Changing an antibody Fv against a HicB-like antitoxin

The surface this antibody covered on its target, a bacterial HicB-like antitoxin domain-containing protein, spanned helices, strands and loops. It was rich in acidic residues, interspersed with hydrophobic side chains and arginines. All structures and binding effects described here were computed, not measured.

Target sequence: MAIILKERATALTAIVEPSDGKYVIVCPELDLAAEGDTLEAAFEDLIEMAIDYAEQYMEEYDRFSQSPNRAAHAPFIQAIHAMGSKEHVKTLFT

Starting Fv: VH: QVQLVQSGAEVKKPGASVKVSCKASGYDFIDYPMHWVRQAPGQGLEWVGWIHPGKDRKFYAQKFRGRVTMTRDTSISTAYMELSRLRSDDTAVYYCARNLGRKRVFFLSFGPWGRGTLVTVSS VL: QAVLTQPPSVSGAPGQRVTISCTGSSSDDDDSSEIHWYQQLPGTAPKLLIYEDNERPSGVPDRFSGSKSGTSASLAITGLQAEDEADYYCQSARFASQRAVFGGGTQLTVL

In silico complex, binder last:
């Protein structure tokens, strides 16, 4: 079950960074960033990016999970993939 | 096969704008980000930005923010790059290049390239 | 500042092996991306040669190979041929994989 992995390895971070007139939200665990006119729009886009990334990663899981650049992402990818919806994926963020 | 056909050469004066087009064929235009890359005479490659035609999302290199606008017309599978307030050091060949993967920008690499559009900025 | 450093030029004789290095800045901690390589023949657009550190697209001969260790990547060309005379660029992604960054390019001369 993904719940055990979620509690230990799968908590994700959303860091708000200053941007001239916009909001930038960074997820350092997955090396993702989103930008929006509001904080809510930026966060929604970050969630969509995370889901899209997880889908792409899972299509070539064996290759990416063993890649030096991407192997550390695998537990988070598995958690996102298991959640199945934007609303559930949001719960991975602190 | 995949083809990226770019508009013809342009000659502009300083302070003007230029809009370069890149017509795509041989693949599903809305599924792949399109990059713009320029090369000044005798110089290296410089990334300008990308547009995702399906989501109409854009990301510009810092150097070009405020001067570049990337758009697309999905009905004719064409991407555009407009650069304003031209300076002589904007003289370059401007390439469009499709992202290698059909997925998102998470795996940035450049597969097919257009042949380039020379933009000359001179007084 | 994200910089990919390449030697400005390299040379080799036909049949020889050459390598082209691509080194990232050690002061840039957000470089988690793969290295890609492009060949630009004189007067032409660049062409993808190696992607994701060491993968070859269909149609690229196996005498071209890529490798990466730490912040340093290398393109190797064995069995050097006259038509390999070109400029070679490495490329990576930066800022949460949303920005592309090119190295300065390496001019390969075949003697």
């Amino acid at each position: 079950m993904a719940i055990i992995l979620k509690e230990r390895a799968t908590a994700l971070t959303a860091i708000v960074e200053p941007s001239d007139g916009k909001y930038v939200i960074v997820c350092p665990e997955l090396d993702l960033a989103a930008e929006g006119d509001t904080l809510e729009a930026a966060f929604e886009d970050l969630i969509e990016m995370a889901i899209d990334y997880a889908e792409q990663y899972m299509e070539e899981y064996d290759r990416f999970s063993q890649s030096p650049n991407r192997a550390a992402h695998a537990p988070f990818i598995q958690a996102i993939h298991a959640m199945g919806s934007k609303e559930h994926v949001k719960t991975l963020f602190t | 096969q995949v083809q990226l056909v770019q508009s013809g050469a342009e000659v502009k004066k300083p302070g003007a704008s230029v809009k370069v087009s890149c017509k795509a064929s041989g693949y599903d235009f809305i599924d792949y980000p399109m990059h713009w890359v320029r090369q000044a005479p005798g110089q290296g490659l410089e990334w300008v930005g990308w547009i995702h035609p399906g989501k109409d999302r854009k990301f510009y290199a810092q150097k070009f923010r405020g001067r570049v606008t990337m758009t697309r017309d999905t009905s004719i599978s064409t991407a555009y790059m407009e650069l304003s307030r031209l300076r002589s050091d904007d003289t370059a060949v401007y390439y469009c290049a499709r992202n290698l993967g059909r997925k998102r920008v998470f795996f940035l690499s450049f597969g097919p390239w257009g042949r380039g559009t020379l933009v000359t900025v001179s007084s | 500042q994200a910089v990919l450093t390449q030697p400005p030029s390299v040379s080799g004789a036909p049949g020889q092996r050459v390598t082209i290095s691509c080194t990232g800045s050690s002061s840039d901690d957000d470089d988690s991306s793969e290295i890609h390589w492009y060949q630009q023949l004189p007067g032409t657009a660049p062409k993808l040669l190696i992607y994701e550190d060491n993968e070859r697209p269909s149609g690229v001969p196996d005498r071209f190979s890529g490798s990466k260790s730490g912040t340093s990547a290398s393109l190797a060309i064995t069995g050097l041929q006259a038509e390999d005379e070109a400029d070679y660029y490495c490329q990576s992604a930066r800022f949460a994989s949303q920005r592309a960054v090119f190295g300065g390019g390496t001019q390969l001369t075949v003697l």

Binder residues carry HC (heavy chain) or LC (light chain), numbered sequentially along each chain; unprefixed residues belong to the target. Each variant was built from the parent, the best design up to that point.

In the presence of HC F106Y, predicted binding appeared unaffected. In CDR-H3, the phenylalanine had packed against Leu32, Asp52 and Tyr53, whereas tyrosine rested on Gln56 and hydrogen-bonded to it, apparently an even trade. The parent stayed.

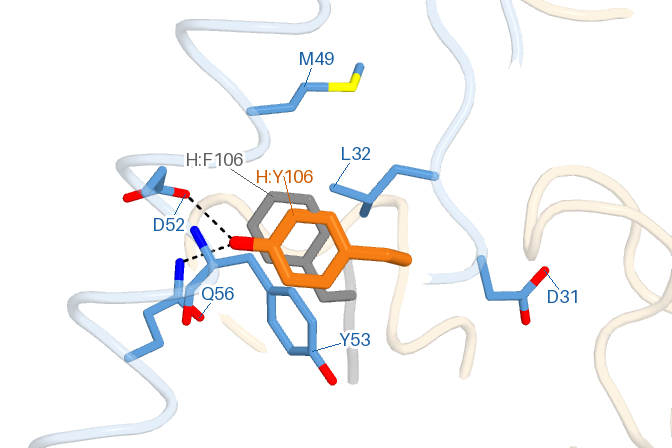
HC F106Y near Asp52, Tyr53 and Gln56, with the old side chain gray, the new one orange and target residues blue. Dashes in these pictures mark polar contacts in a single prediction; the text follows the consensus of the predictions, so the two can differ.

The HC F110L variant was expected to bind on par with the parent and was set aside. Neither side chain made lasting target contact from this CDR-H3 position.

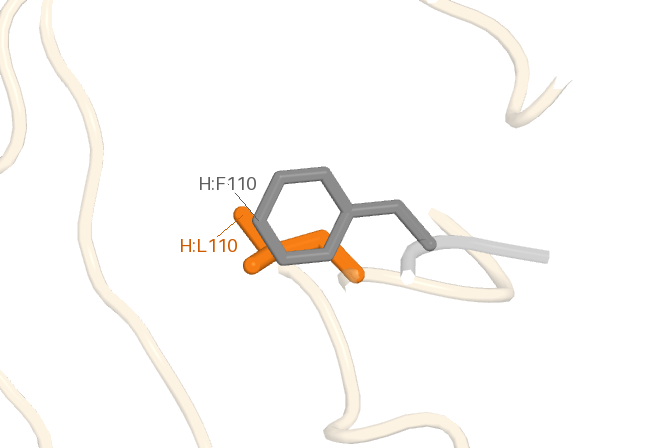
HC F110L, with no target residue close enough to draw.

Variant HC R57K showed essentially no change in computed affinity and was not kept. In CDR-H2, lysine lost arginine's packing on Asp45 but preserved the salt bridge, suggesting that charge mattered most.

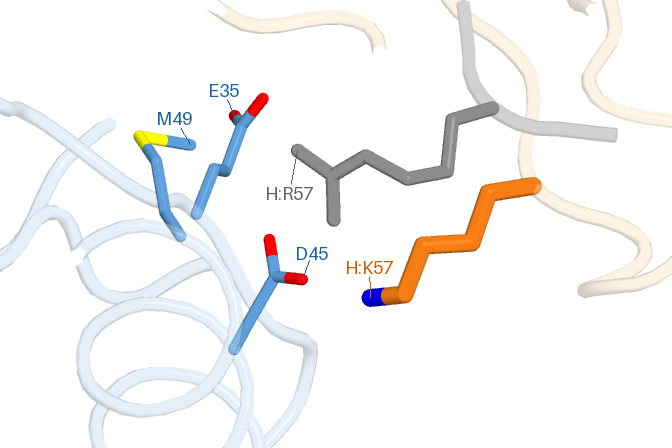
HC R57K beside Glu35, Asp45 and Met49.

Our model estimated that HC F106V + LC S32T + LC E52D left binding about the same, so the parent remained. Valine contacted Tyr53 and Arg70, giving up Leu32 and Asp52. The CDR-L1 threonine exchanged serine's hydrogen bond with Asp31 for a backbone bond to Asn69, and the shorter CDR-L2 acid still reached Arg63.

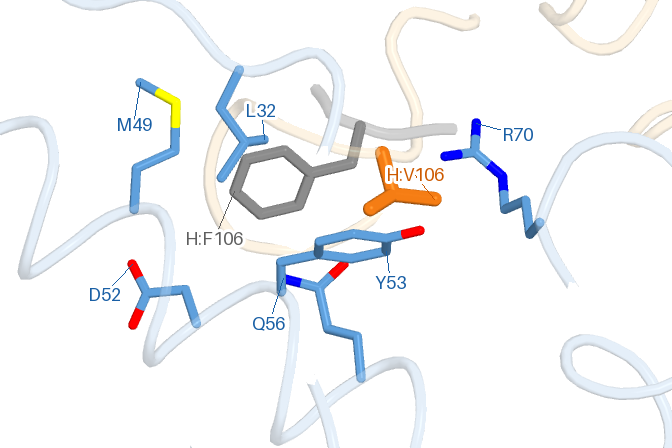
HC F106V near Leu32, Tyr53 and Arg70.

Grafting HC R104W + LC F95K + LC A96N onto the parent improved its predicted grip, and all three were carried forward. In CDR-H3, arginine had only grazed Asp52 and Gln56; tryptophan lay against Met49, Asp52 and Tyr53, its backbone bonding to Gln56. In CDR-L3, LC Lys95 remained peripheral, while LC Asn96 kept the backbone bond to Asp31 and moved its packing to Val26 and Pro28. Burying the broad indole plausibly helped, but the pose shifted and no change was isolated.

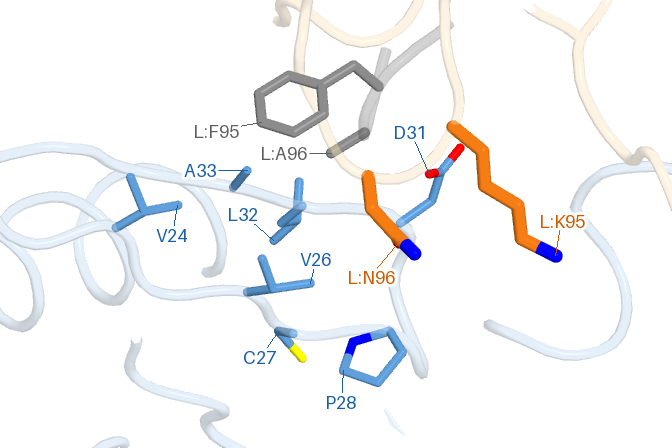
LC A96N and LC F95K near Val26, Pro28 and Asp31.

The HC K55N + HC R102N + HC K103A variant was modelled as by far the weaker binder and was dropped. HC Lys55 had formed a salt bridge with Asp52, HC Arg102 with Glu59, and HC Lys103 with Glu55 and Glu59. No reliable pose emerged, probably because three charges complementing an acidic helix disappeared together.

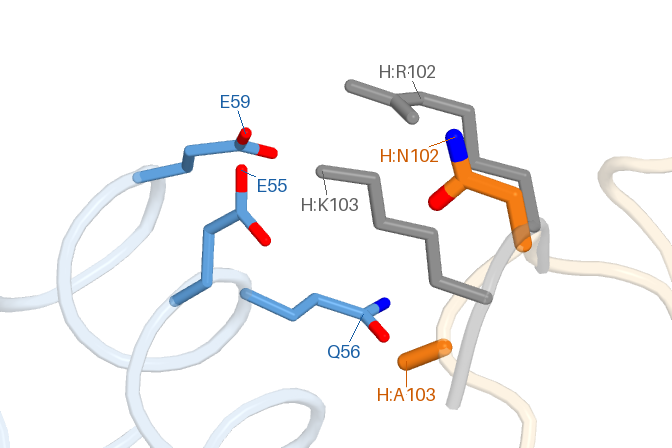
HC K103A and HC R102N, laid onto the parent's pose, near Glu55, Gln56 and Glu59.

With HC K55S + HC F106Y + LC E34N, predicted binding appeared greatly diminished, and the parent stayed. The changes removed charged partners of Asp52 and Arg70 and altered a ring touching Tyr53 and Arg70. The variant could not be placed with confidence. Since tyrosine had been tolerated earlier, the lost charges seemed the likelier cause.

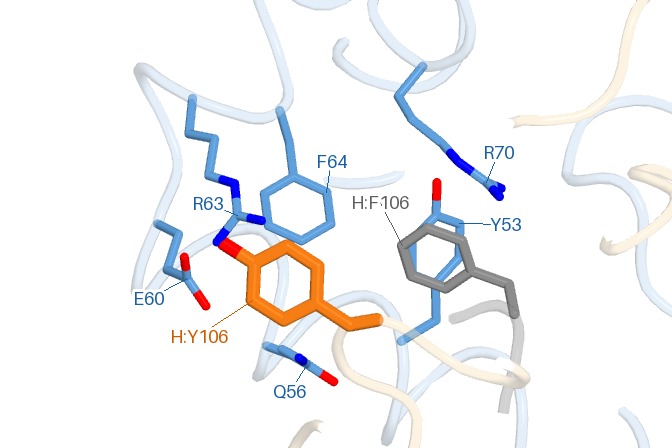
HC F106Y, laid onto the parent's pose, near Tyr53 and Arg70.

The LC N96T variant was expected to bind more weakly than the parent and was discarded. Threonine merely leaned on Asp31, losing asparagine's backbone bond and its contacts with Val26 and Pro28. A side chain branched close to the backbone may have fitted poorly here.

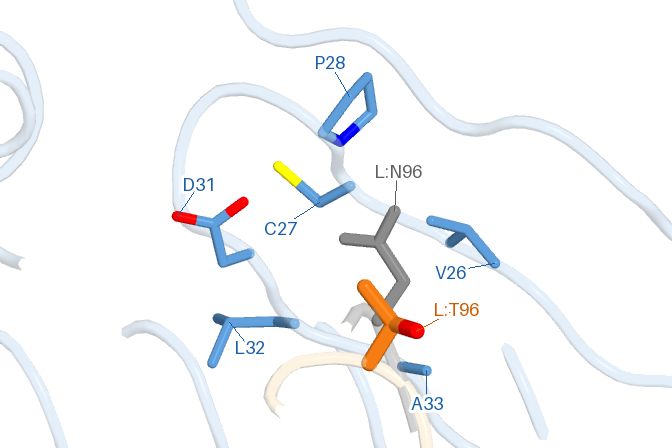
LC N96T beside Val26, Pro28 and Asp31.

Variant HC W104F + LC E34N + LC D53I showed a loss in computed affinity and was not kept. Of tryptophan's partners, the smaller ring retained only Met49. LC Asn34 hydrogen-bonded to Asn69 but lacked the Arg70 salt bridge, while LC Ile53, like the aspartate, only brushed Asn69. Reduced packing and lost charge may both have contributed.

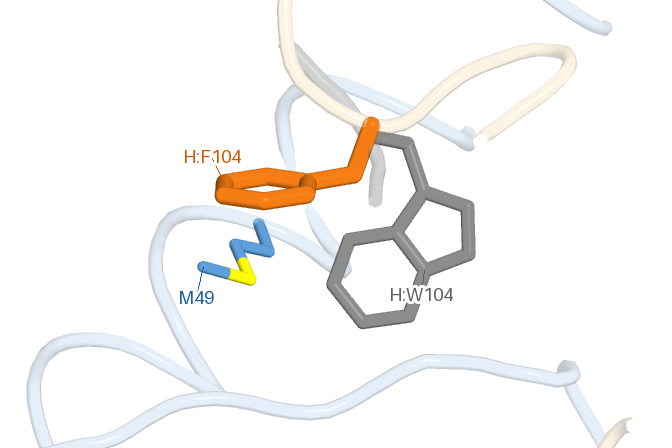
HC W104F beside Met49, with the parent laid onto the new pose.

Our model estimated that HC G101R boosted binding, making this variant the parent. Glycine had made no stable contact, whereas arginine reached from CDR-H3 to Glu60. That salt bridge apparently outweighed repulsion from nearby Arg63.

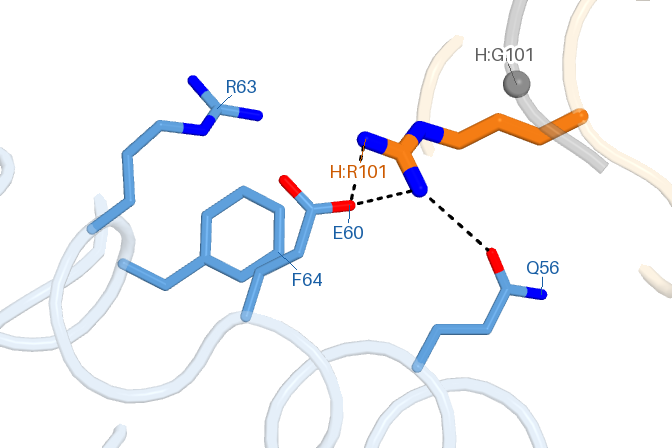
HC G101R near Glu60 and Arg63.

Grafting HC K55T + HC F106W + LC D53N onto the parent greatly loosened its predicted grip, so none was kept. Tryptophan maintained packing on Tyr53 and Gln56 and added a hydrogen bond to Asp52, and LC Asn53 gained one to Asn69. Threonine, however, lost lysine's salt bridge, by then with Glu48. That loss may have dominated, although the bulkier ring could also have been costly.

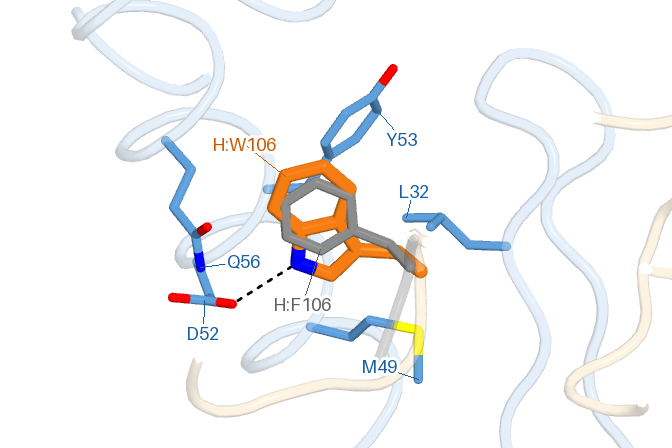
HC F106W near Asp52, Tyr53 and Gln56.

The HC F59Q variant was modelled as neither stronger nor weaker, and the parent remained. The CDR-H2 ring had rested on Glu35, which glutamine hardly reached, suggesting that this contact contributed little.

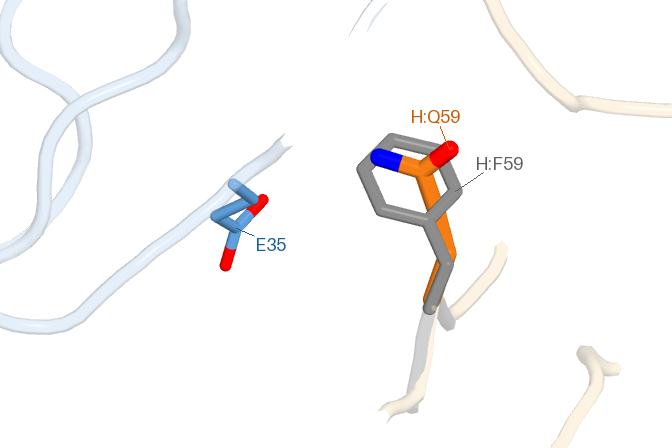
HC F59Q beside Glu35.

In the presence of HC R57K + HC F106Y + LC A93K, predicted binding appeared enhanced, and this became the parent. HC Lys57 kept the Asp45 salt bridge. Where phenylalanine had touched Tyr53 and Gln56, HC Tyr106 nestled among Leu32, Met49, Asp52 and Tyr53, hydrogen-bonding to Asp52 and the helix backbone. LC Lys93 paired with Asp31, where alanine had lacked steady contact. Both HC changes had been neutral alone in the starting design, so the gain could have come from the new charge, tyrosine's altered surroundings, or both.

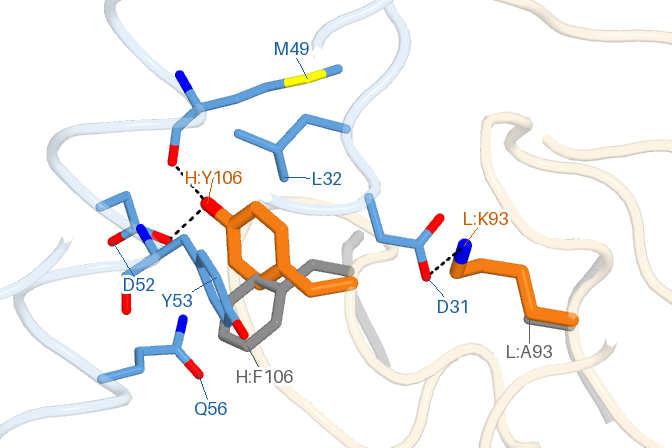
HC F106Y and LC A93K near Asp31, Met49, Asp52 and Tyr53.

The HC W104N + HC F110L + LC S32D variant was expected to bind more weakly and was dropped. Asparagine bonded to Gln56 but abandoned tryptophan's packing across Asp45, Met49 and Asp52. The other two positions had little or no target contact before or after, making the missing ring the likeliest explanation.

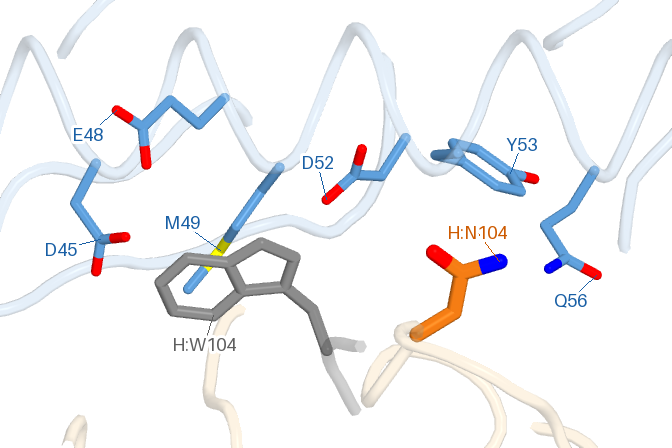
HC W104N near Asp45, Met49, Asp52 and Gln56.

Variant HC Y106L + HC F107L + LC E52K showed a large loss in computed affinity and was discarded. It removed tyrosine's hydrogen-bonding ring and the neighbouring ring that met Tyr53, Phe64 and Arg70, and reversed a charge paired with Arg63. Poorer packing and repulsion were plausible causes, but no dependable pose was available to check them.

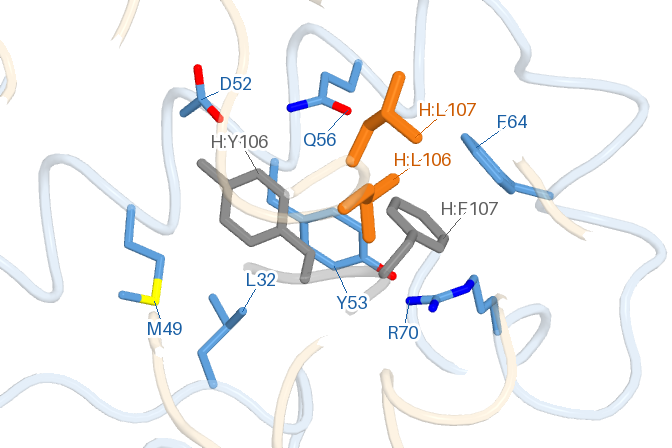
HC Y106L and HC F107L, laid onto the parent's pose, near Tyr53, Phe64 and Arg70.

The best design, predicted to bind far better than the start, carried HC R57K + G101R + R104W + F106Y and LC A93K + F95K + A96N.

Final Fv: VH: QVQLVQSGAEVKKPGASVKVSCKASGYDFIDYPMHWVRQAPGQGLEWVGWIHPGKDKKFYAQKFRGRVTMTRDTSISTAYMELSRLRSDDTAVYYCARNLRRKWVYFLSFGPWGRGTLVTVSS VL: QAVLTQPPSVSGAPGQRVTISCTGSSSDDDDSSEIHWYQQLPGTAPKLLIYEDNERPSGVPDRFSGSKSGTSASLAITGLQAEDEADYYCQSKRKNSQRAVFGGGTQLTVL

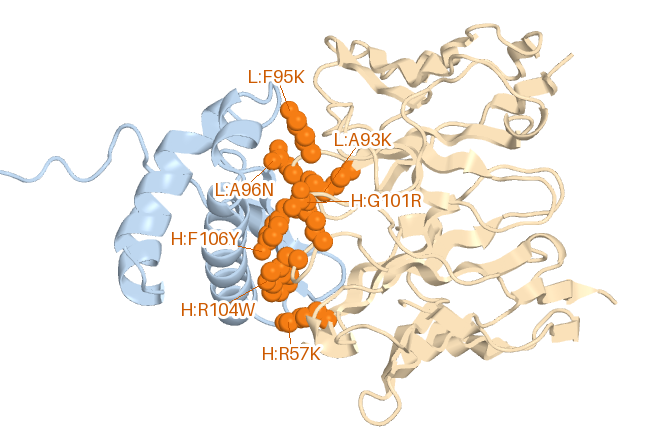
The final complex, with the target pale blue, the binder pale orange and changed side chains as orange spheres.

Overall, the predictions favored an aromatic core surrounded by complementary charges. HC Trp104, HC Tyr106 and HC Phe107 covered the patch around Met49, Tyr53 and Phe64. Positive side chains suited the acids: HC Lys55 at Glu48, HC Lys57 or Arg57 at Asp45, HC Arg101 at Glu60, HC Arg102 at Glu59 and LC Lys93 at Asp31. Acids at LC positions 34 and 52 matched Arg70 and Arg63, and LC Asn96 suited Val26 and Pro28 better than threonine did. HC positions 59 and 110 tolerated the changes tried. Though mostly from combined changes, the predictions argued against shrinking HC Trp104, replacing both other core rings together, or neutralizing or reversing the paired charges, especially HC Lys55.